Side-chain swaps in a minibinder against a Bacillota Se/S carrier-like domain

The site posed a problem of mixed chemistry: nonpolar side chains on a helix and the neighbouring strands lay among charged groups and exposed backbone. A binder had to cover the former while leaving the latter with partners or water. The target was a putative Se/S carrier protein-like domain-containing protein from Bacillota.

Target sequence: MLHYLLMCRSLTYAQRASRALERIGITAIITKAPKSATGQGCSYCVKVSEKNLTRSIATLNTAGLGPTRIFLVLDDGSVQEVS

Starting binder, 94 residues: QKKKKKKKRVSRMIKALFRSLVRYAEELDPGFDKLIKKAKKKGPGSIEALKELADEFKKYAIENGDEDALALAELLAKFIKKLEKLLKKQQKKQ

In silico complex, binder last:
């Protein structure tokens, strides 16, 4: 199943982002950034379903919690940066 | 085999972005309904339909002075260019 990972500046930002998305009915699971994308140690992402990308980005940008990088995870586990 | 899987993968990426944009546009303004219907006739895996919908979303953002929507429109444009590049690579390998 396709999903997006929205990379956050810190775990605290990811927690705030997840909360903001859950408030509007978007399931937003905190997970670690994929290793293929990490260049600077530990980074955290918020995982959202494929249908929710646009609404999630709009909501987070308005709240000042916009992601730094965005990744699409395909069914086979491959990761594609889309930002 | 591998070519078929890569073609399905790009098509799925296009469909995913299309669904996401459609859902957001419907919530934002019901005036998008006609455009969404038109784009669906071309098929949600059509890069052309996705571009048309994204272009109209950008025009909406500009017309309404919505800076957050404009920033989103610019992100979508980057993603669409990447998808076009991936489609171009698939065509060359045939």
């Amino acid at each position: 199943m396709l999903h997006y990972l929205l990379m956050c500046r810190s775990l605290t930002y990811a927690q705030r982002a997840s909360r903001a998305l859950e408030r509007i009915g978007i399931t937003a699971i905190i997970t670690k950034a994929p290793k293929s994308a990490t260049g600077q140690g530990c980074s955290y992402c918020v995982k959202v379903s494929e249908k929710n990308l646009t609404r999630s980005i709009a909501t987070l940008n308005t709240a000042g919690l916009g992601p730094t990088r965005i990744f699409l995870v395909l069914d086979d586990g491959s990761v594609q940066e889309v930002s | 085999q591998k070519k078929k899987k890569k073609k399905k993968r790009v098509s799925r990426m296009i469909k995913a972005l299309f669904r996401s944009l459609v859902r957001y546009a419907e919530e934002l303004d019901p005036g998008f309904d006609k455009l969404i219907k038109k784009a669906k006739k071309k098929g949600p895996g059509s890069i052309e339909a996705l571009k048309e919908l994204a272009d109209e979303f950008k025009k909406y953002a500009i017309e309404n002075g919505d800076e957050d929507a404009l920033a989103l429109a610019e992100l979508l444009a980057k993603f669409i260019k990447k998808l076009e590049k991936l489609l171009k690579k698939q065509q060359k390998k045939q």

The binder met the site with helices 1 and 4. All structures were predicted, and every effect on binding was computed from them, not measured. Each round modified the parent, meaning the best design up to that point.

Round 1. Predicted binding after swapping Leu86 to Lys was worse than that of the parent. This helix 4 leucine had made no consistent contact with the target, and the variant could not be placed reliably, so the contacts offered no explanation. The parent was kept.

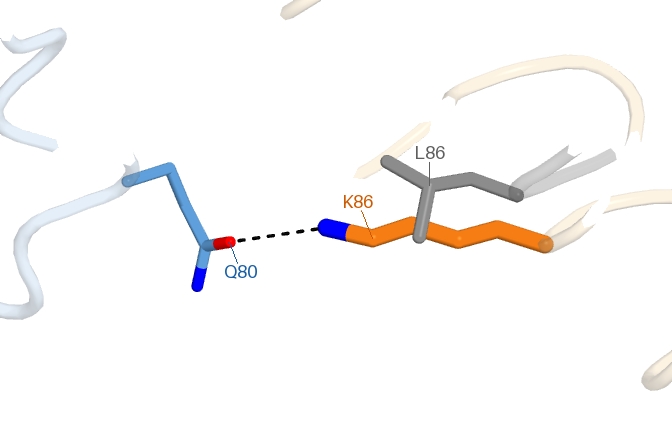
Leu86 to Lys near target Gln80, with the old side chain gray, the new one orange and the target's residues blue. These views use one predicted model apiece and draw its polar contacts as dashes; some don't hold up in repeat predictions, and the text doesn't count them.

Round 2. With Ser20 to Val and Lys82 to Phe, the modelled association deteriorated sharply. Ser20, in helix 1, had hydrogen-bonded to the target's Thr54 and the backbone of Leu53 and Thr54, while Lys82, in helix 4, had bonded to the backbone of target Glu81. Neither new side chain could make such bonds, but no dependable pose emerged and the blame could not be divided. Both were dropped.

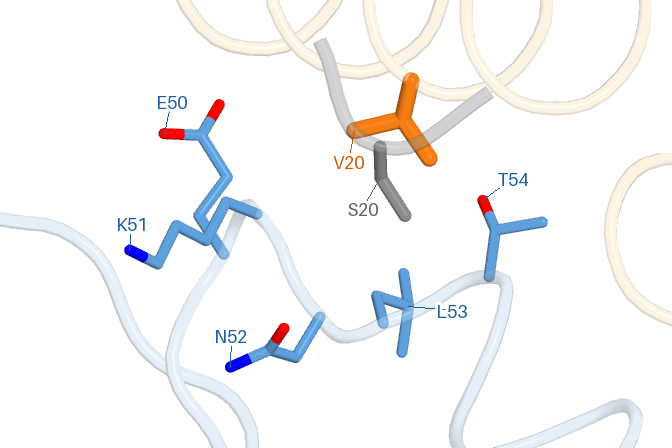
Ser20 to Val beside target Glu50, Lys51, Leu53 and Thr54.

Round 3. For the variant with Met13 to Ala and Leu86 to Lys, predicted binding declined. Met13, in helix 1, had rested against the target's Leu72 and Gln80; the variant's placement was uncertain. Since Lys86 had been unfavorable alone, the round said little about alanine. Neither swap was retained.

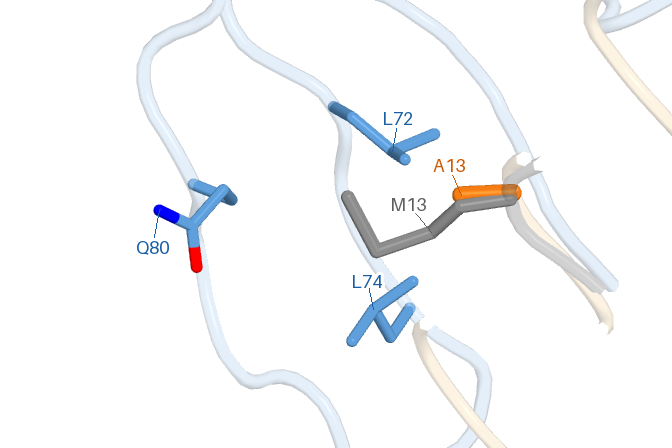
Met13 to Ala, with the variant overlaid on the parent's pose, near target Leu72, Leu74 and Gln80.

Round 4. Computed binding by the variant with Ala16 to Ser and Ser20 to Val far surpassed the parent's. Ala16, in helix 1, had simply leaned on target Glu50, whereas serine hydrogen-bonded to both Glu50 and Tyr4 and touched Leu2. Val20 gave up the old serine's bonds and packed against target Tyr4, Glu50 and Leu53. Elsewhere, binder Arg23 no longer set its charge close to that of target Lys51. A hydroxyl between polar partners and a nonpolar group beside Leu53 plausibly suited the site, though neither swap was tested alone. Both were carried forward.

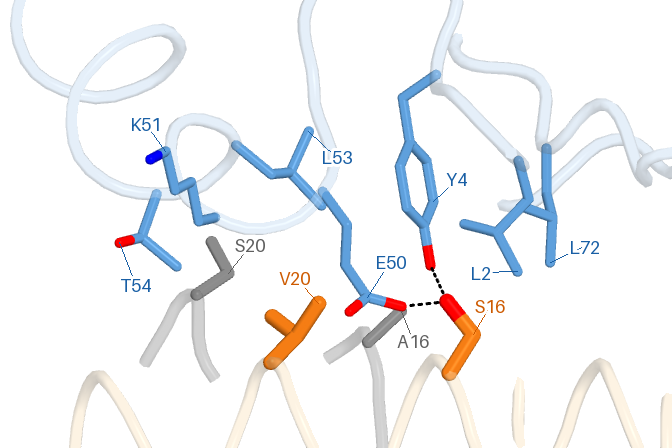
Ala16 to Ser and Ser20 to Val against target Leu2, Tyr4, Glu50 and Leu53.

Round 5. The swap of Lys82 to Phe was predicted to lower affinity greatly. Lysine had hydrogen-bonded to the target backbone at Glu81 and Ser83, while the ring lay against Gln80 instead. A bulky aromatic group may have fitted poorly along the end of the target chain, which could also account for round 2. Lysine stayed.

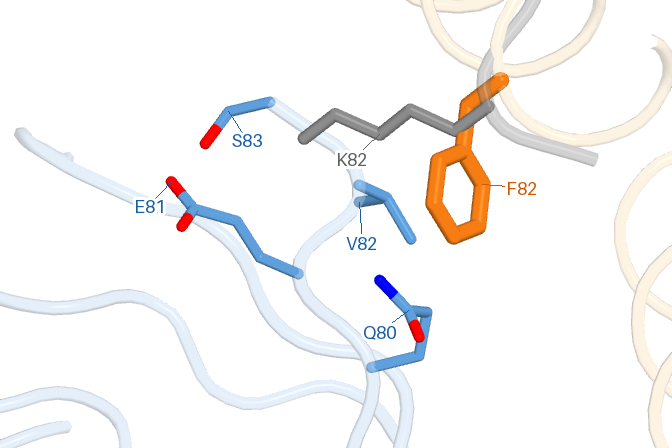
Lys82 to Phe alongside target Gln80, Glu81, Val82 and Ser83.

Round 6. Expected binding after Phe79 to Leu was much worse than the parent's. The helix 4 ring had covered the target's Leu72, Gln80 and Val82. Leucine is nonpolar too, but its shorter, branched shape perhaps could not span that surface; without a trustworthy pose, this remained conjecture. The swap was discarded.

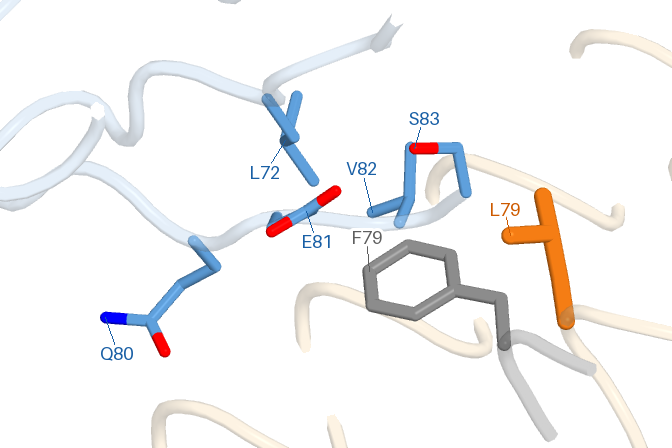
Phe79 to Leu near target Leu72, Gln80 and Val82.

Round 7. With Lys82 to Ile, the modelled association seemed to hold. Isoleucine traded the backbone hydrogen bonds for packing on target Val82, and binder Phe79 lost touch with target Gln80. Those bonds were apparently replaceable, suggesting that phenylalanine's shape had also mattered in round 5. The parent was unchanged.

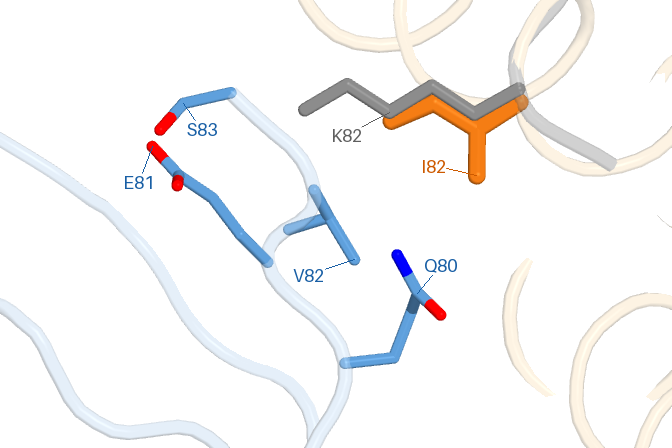
Lys82 to Ile beside target Glu81, Val82 and Ser83.

Round 8. For the variant with Arg23 to Gln and Leu75 to Val, computed binding weakened. In helix 1, glutamine kept arginine's packing on target Lys51 and added a hydrogen bond to its backbone. In helix 4, Leu75 had reached the target's Ile70, Val82 and Ser83, but valine reached only Ile70. Lost nonpolar coverage was the likelier cause, although the swaps were not separated. Neither was adopted.

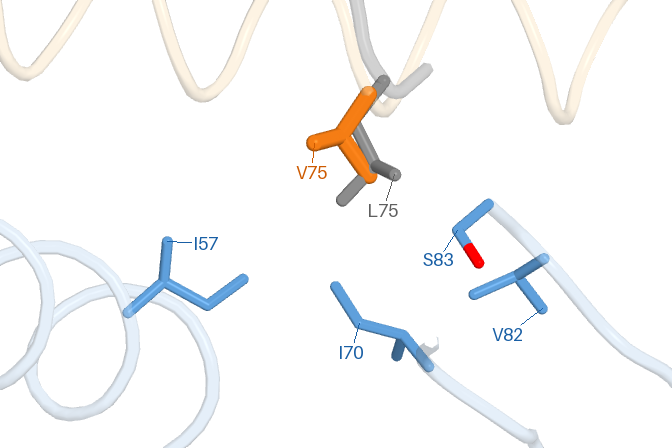
Leu75 to Val facing target Ile57, Ile70, Val82 and Ser83.

Round 9. Predicted binding by the Asp68 to Val variant resembled the parent's. Both side chains sat against target Ala58 from helix 4, so this contact seemed indifferent to charge. Aspartate remained.

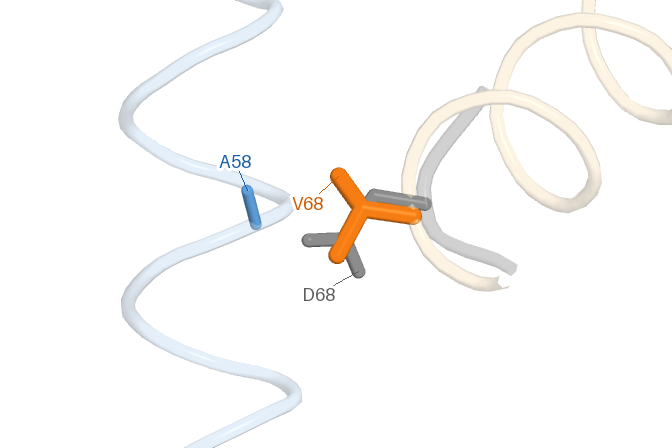
Asp68 to Val next to target Ala58.

Round 10. Swapping the binder's Leu72 to Met was predicted to enhance affinity greatly. From helix 4, leucine had touched only target Thr54, while methionine also reached Ile57. Its longer, flexible chain probably settled more fully onto the nonpolar face of the target helix. Binder Arg9 lost contact with target Ser78, but the variant became the parent.

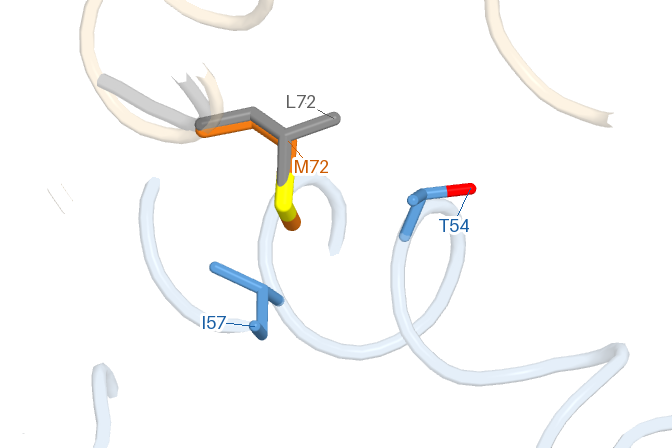
Binder Leu72 to Met against target Thr54 and Ile57.

Round 11. Modelled binding after Arg12 to Lys and Leu75 to Ala fell far below the parent's. Arg12, in helix 1, had formed salt bridges with the target's Asp75 and Asp76, whereas lysine only grazed Leu74 and Asp75. Alanine lost leucine's contact with target Ile70 and merely brushed Val82 and Ser83. Either loss could have been costly, and the second echoed round 8. Both swaps were rejected.

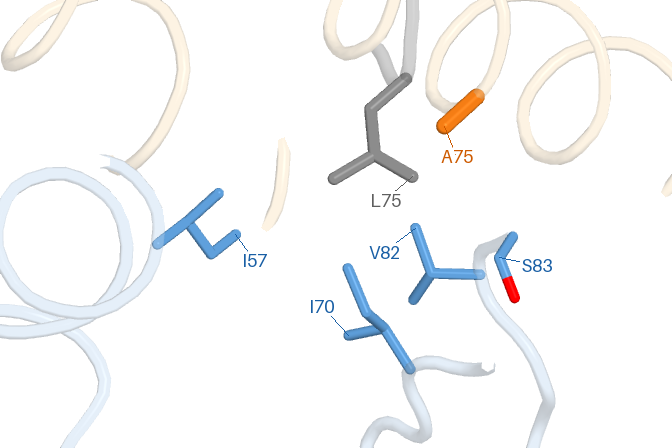
Leu75 to Ala opposite target Ile57, Ile70, Val82 and Ser83.

Round 12. With Met13 to Glu, the predicted association deteriorated severely. Glutamate touched the same target residues as methionine: Leu72, Leu74 and Gln80. It presumably paid for pressing a carboxylate against leucines with no compensating charge. Binder Leu75 and Phe79 also lost some packing, and the parent was kept.

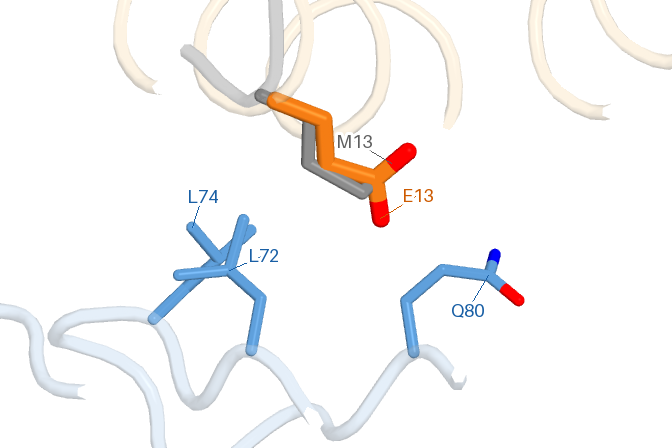
Met13 to Glu against target Leu72, Leu74 and Gln80.

Round 13. For the variant with Met13 to Ala and Leu21 to Met, computed binding improved. Alanine touched only target Gln80, leaving the two leucines. Nearby, binder Arg9 exchanged its salt bridge with target Asp76 for hydrogen bonds to Gln80 and the Val79 backbone, perhaps using the space methionine had vacated. Position 21, also in helix 1, had no lasting target contact before or after, but an indirect contribution could not be excluded. Both swaps passed into the new parent.

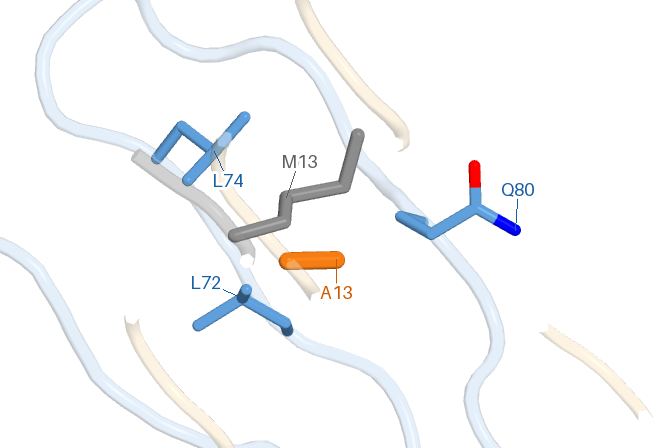
Met13 to Ala near target Leu72, Leu74 and Gln80.

Round 14. Expected binding by the Ser16 to Lys variant trailed the parent's by a wide margin. Serine had hydrogen-bonded to target Tyr4 and Glu50 while touching Leu72. Lysine might have paired with the glutamate, but no credible pose was found, possibly because the space was too tight for a long side chain. Serine was retained.

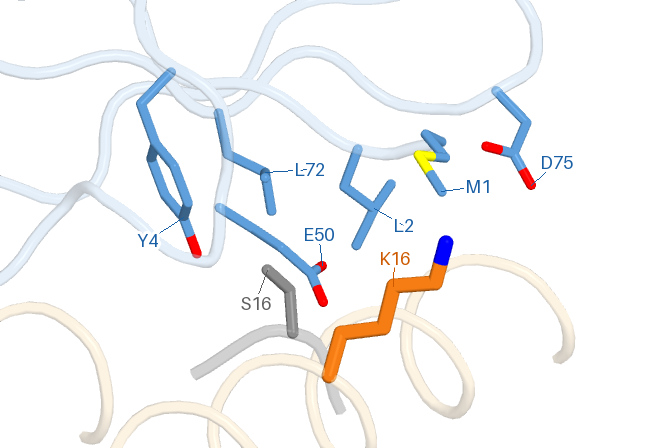
Ser16 to Lys among target Leu2, Tyr4, Glu50 and Leu72.

Round 15. The swap of Arg9 to Lys was predicted to preserve affinity. Lysine kept the helix 1 arginine's packing on target Leu74 and Gln80 and its hydrogen bond to the Val79 backbone. It lost the bond to Gln80 but added packing on Val79, so either long, basic side chain appeared to serve. Arginine stayed.

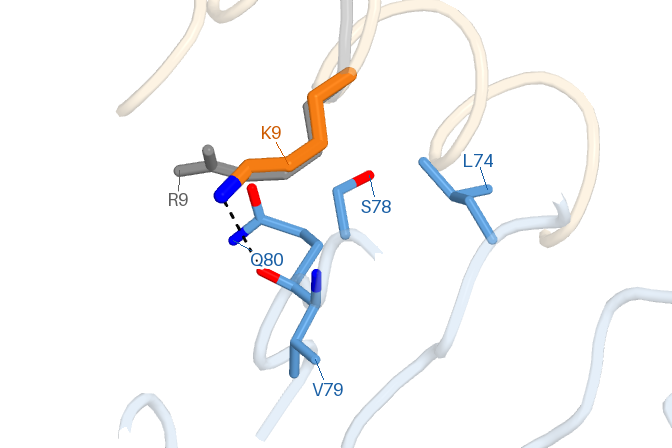
Arg9 to Lys along target Leu74, Ser78, Val79 and Gln80.

Round 16. Modelled binding after Arg23 to Asn and Phe79 to Met was on par with the parent's. Asparagine kept the hydrogen bond that arginine now made to the target's Lys51 backbone, though not its packing. Methionine still covered target Ile70 and Val82, losing Ser83. Its reach may have supplied what leucine lacked in round 6, although the parent differed and the paired effects could have offset each other. Neither swap was kept.

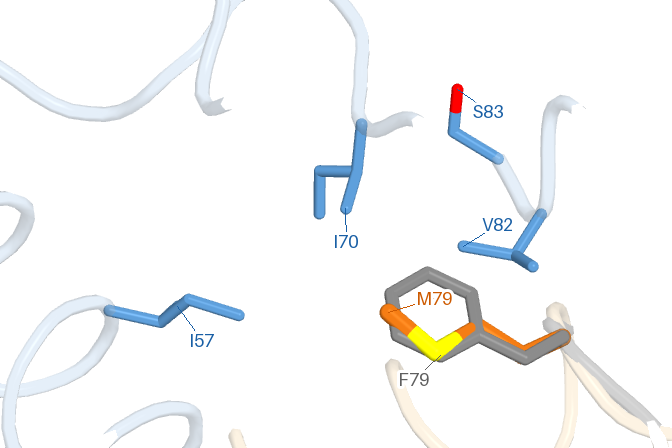
Phe79 to Met facing target Ile57, Ile70, Val82 and Ser83.

The best design came from round 13 and carried Met13 to Ala, Ala16 to Ser, Ser20 to Val, Leu21 to Met and Leu72 to Met. Its interface was modelled with confidence, and its predicted binding far exceeded that of the starting binder.

Final sequence: QKKKKKKKRVSRAIKSLFRVMVRYAEELDPGFDKLIKKAKKKGPGSIEALKELADEFKKYAIENGDEDALAMAELLAKFIKKLEKLLKKQQKKQ

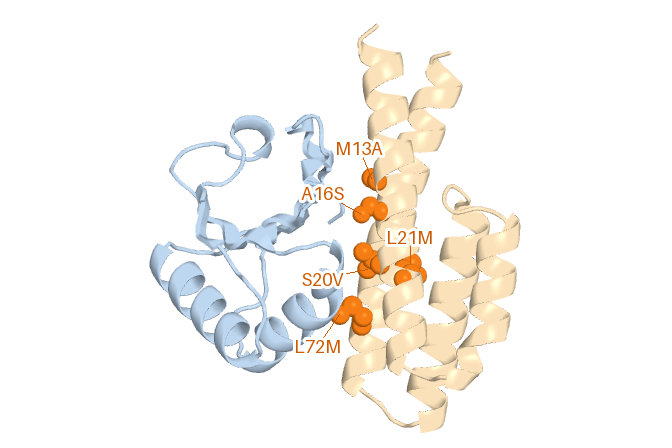
The final complex, with the target pale blue, the binder pale orange and the side chains that differ from the start as orange spheres.

On binder helix 1, the predictions favored a small hydroxyl at position 16 for target Tyr4 and Glu50, together with valine at 20 against Leu53. Alanine at 13, paired with Met21, did well beside a long basic residue at 9 that bonded to the target strand. Arg12 and Arg19 supplied salt bridges to target Asp76 and Glu50, though neither was tested alone.

On helix 4, they favored nonpolar side chains with reach: methionine at 72 across target Thr54, Ile57 and Ala58, leucine at 75 by Ile57, and phenylalanine or perhaps methionine at 79 over Ile70 and Val82. Position 68 accepted aspartate or valine, and position 82 lysine or isoleucine. The predictions argued against glutamate at 13, lysine at 16 or 86, leucine at 79, phenylalanine at 82 and, from paired swaps only, a shorter side chain at 75.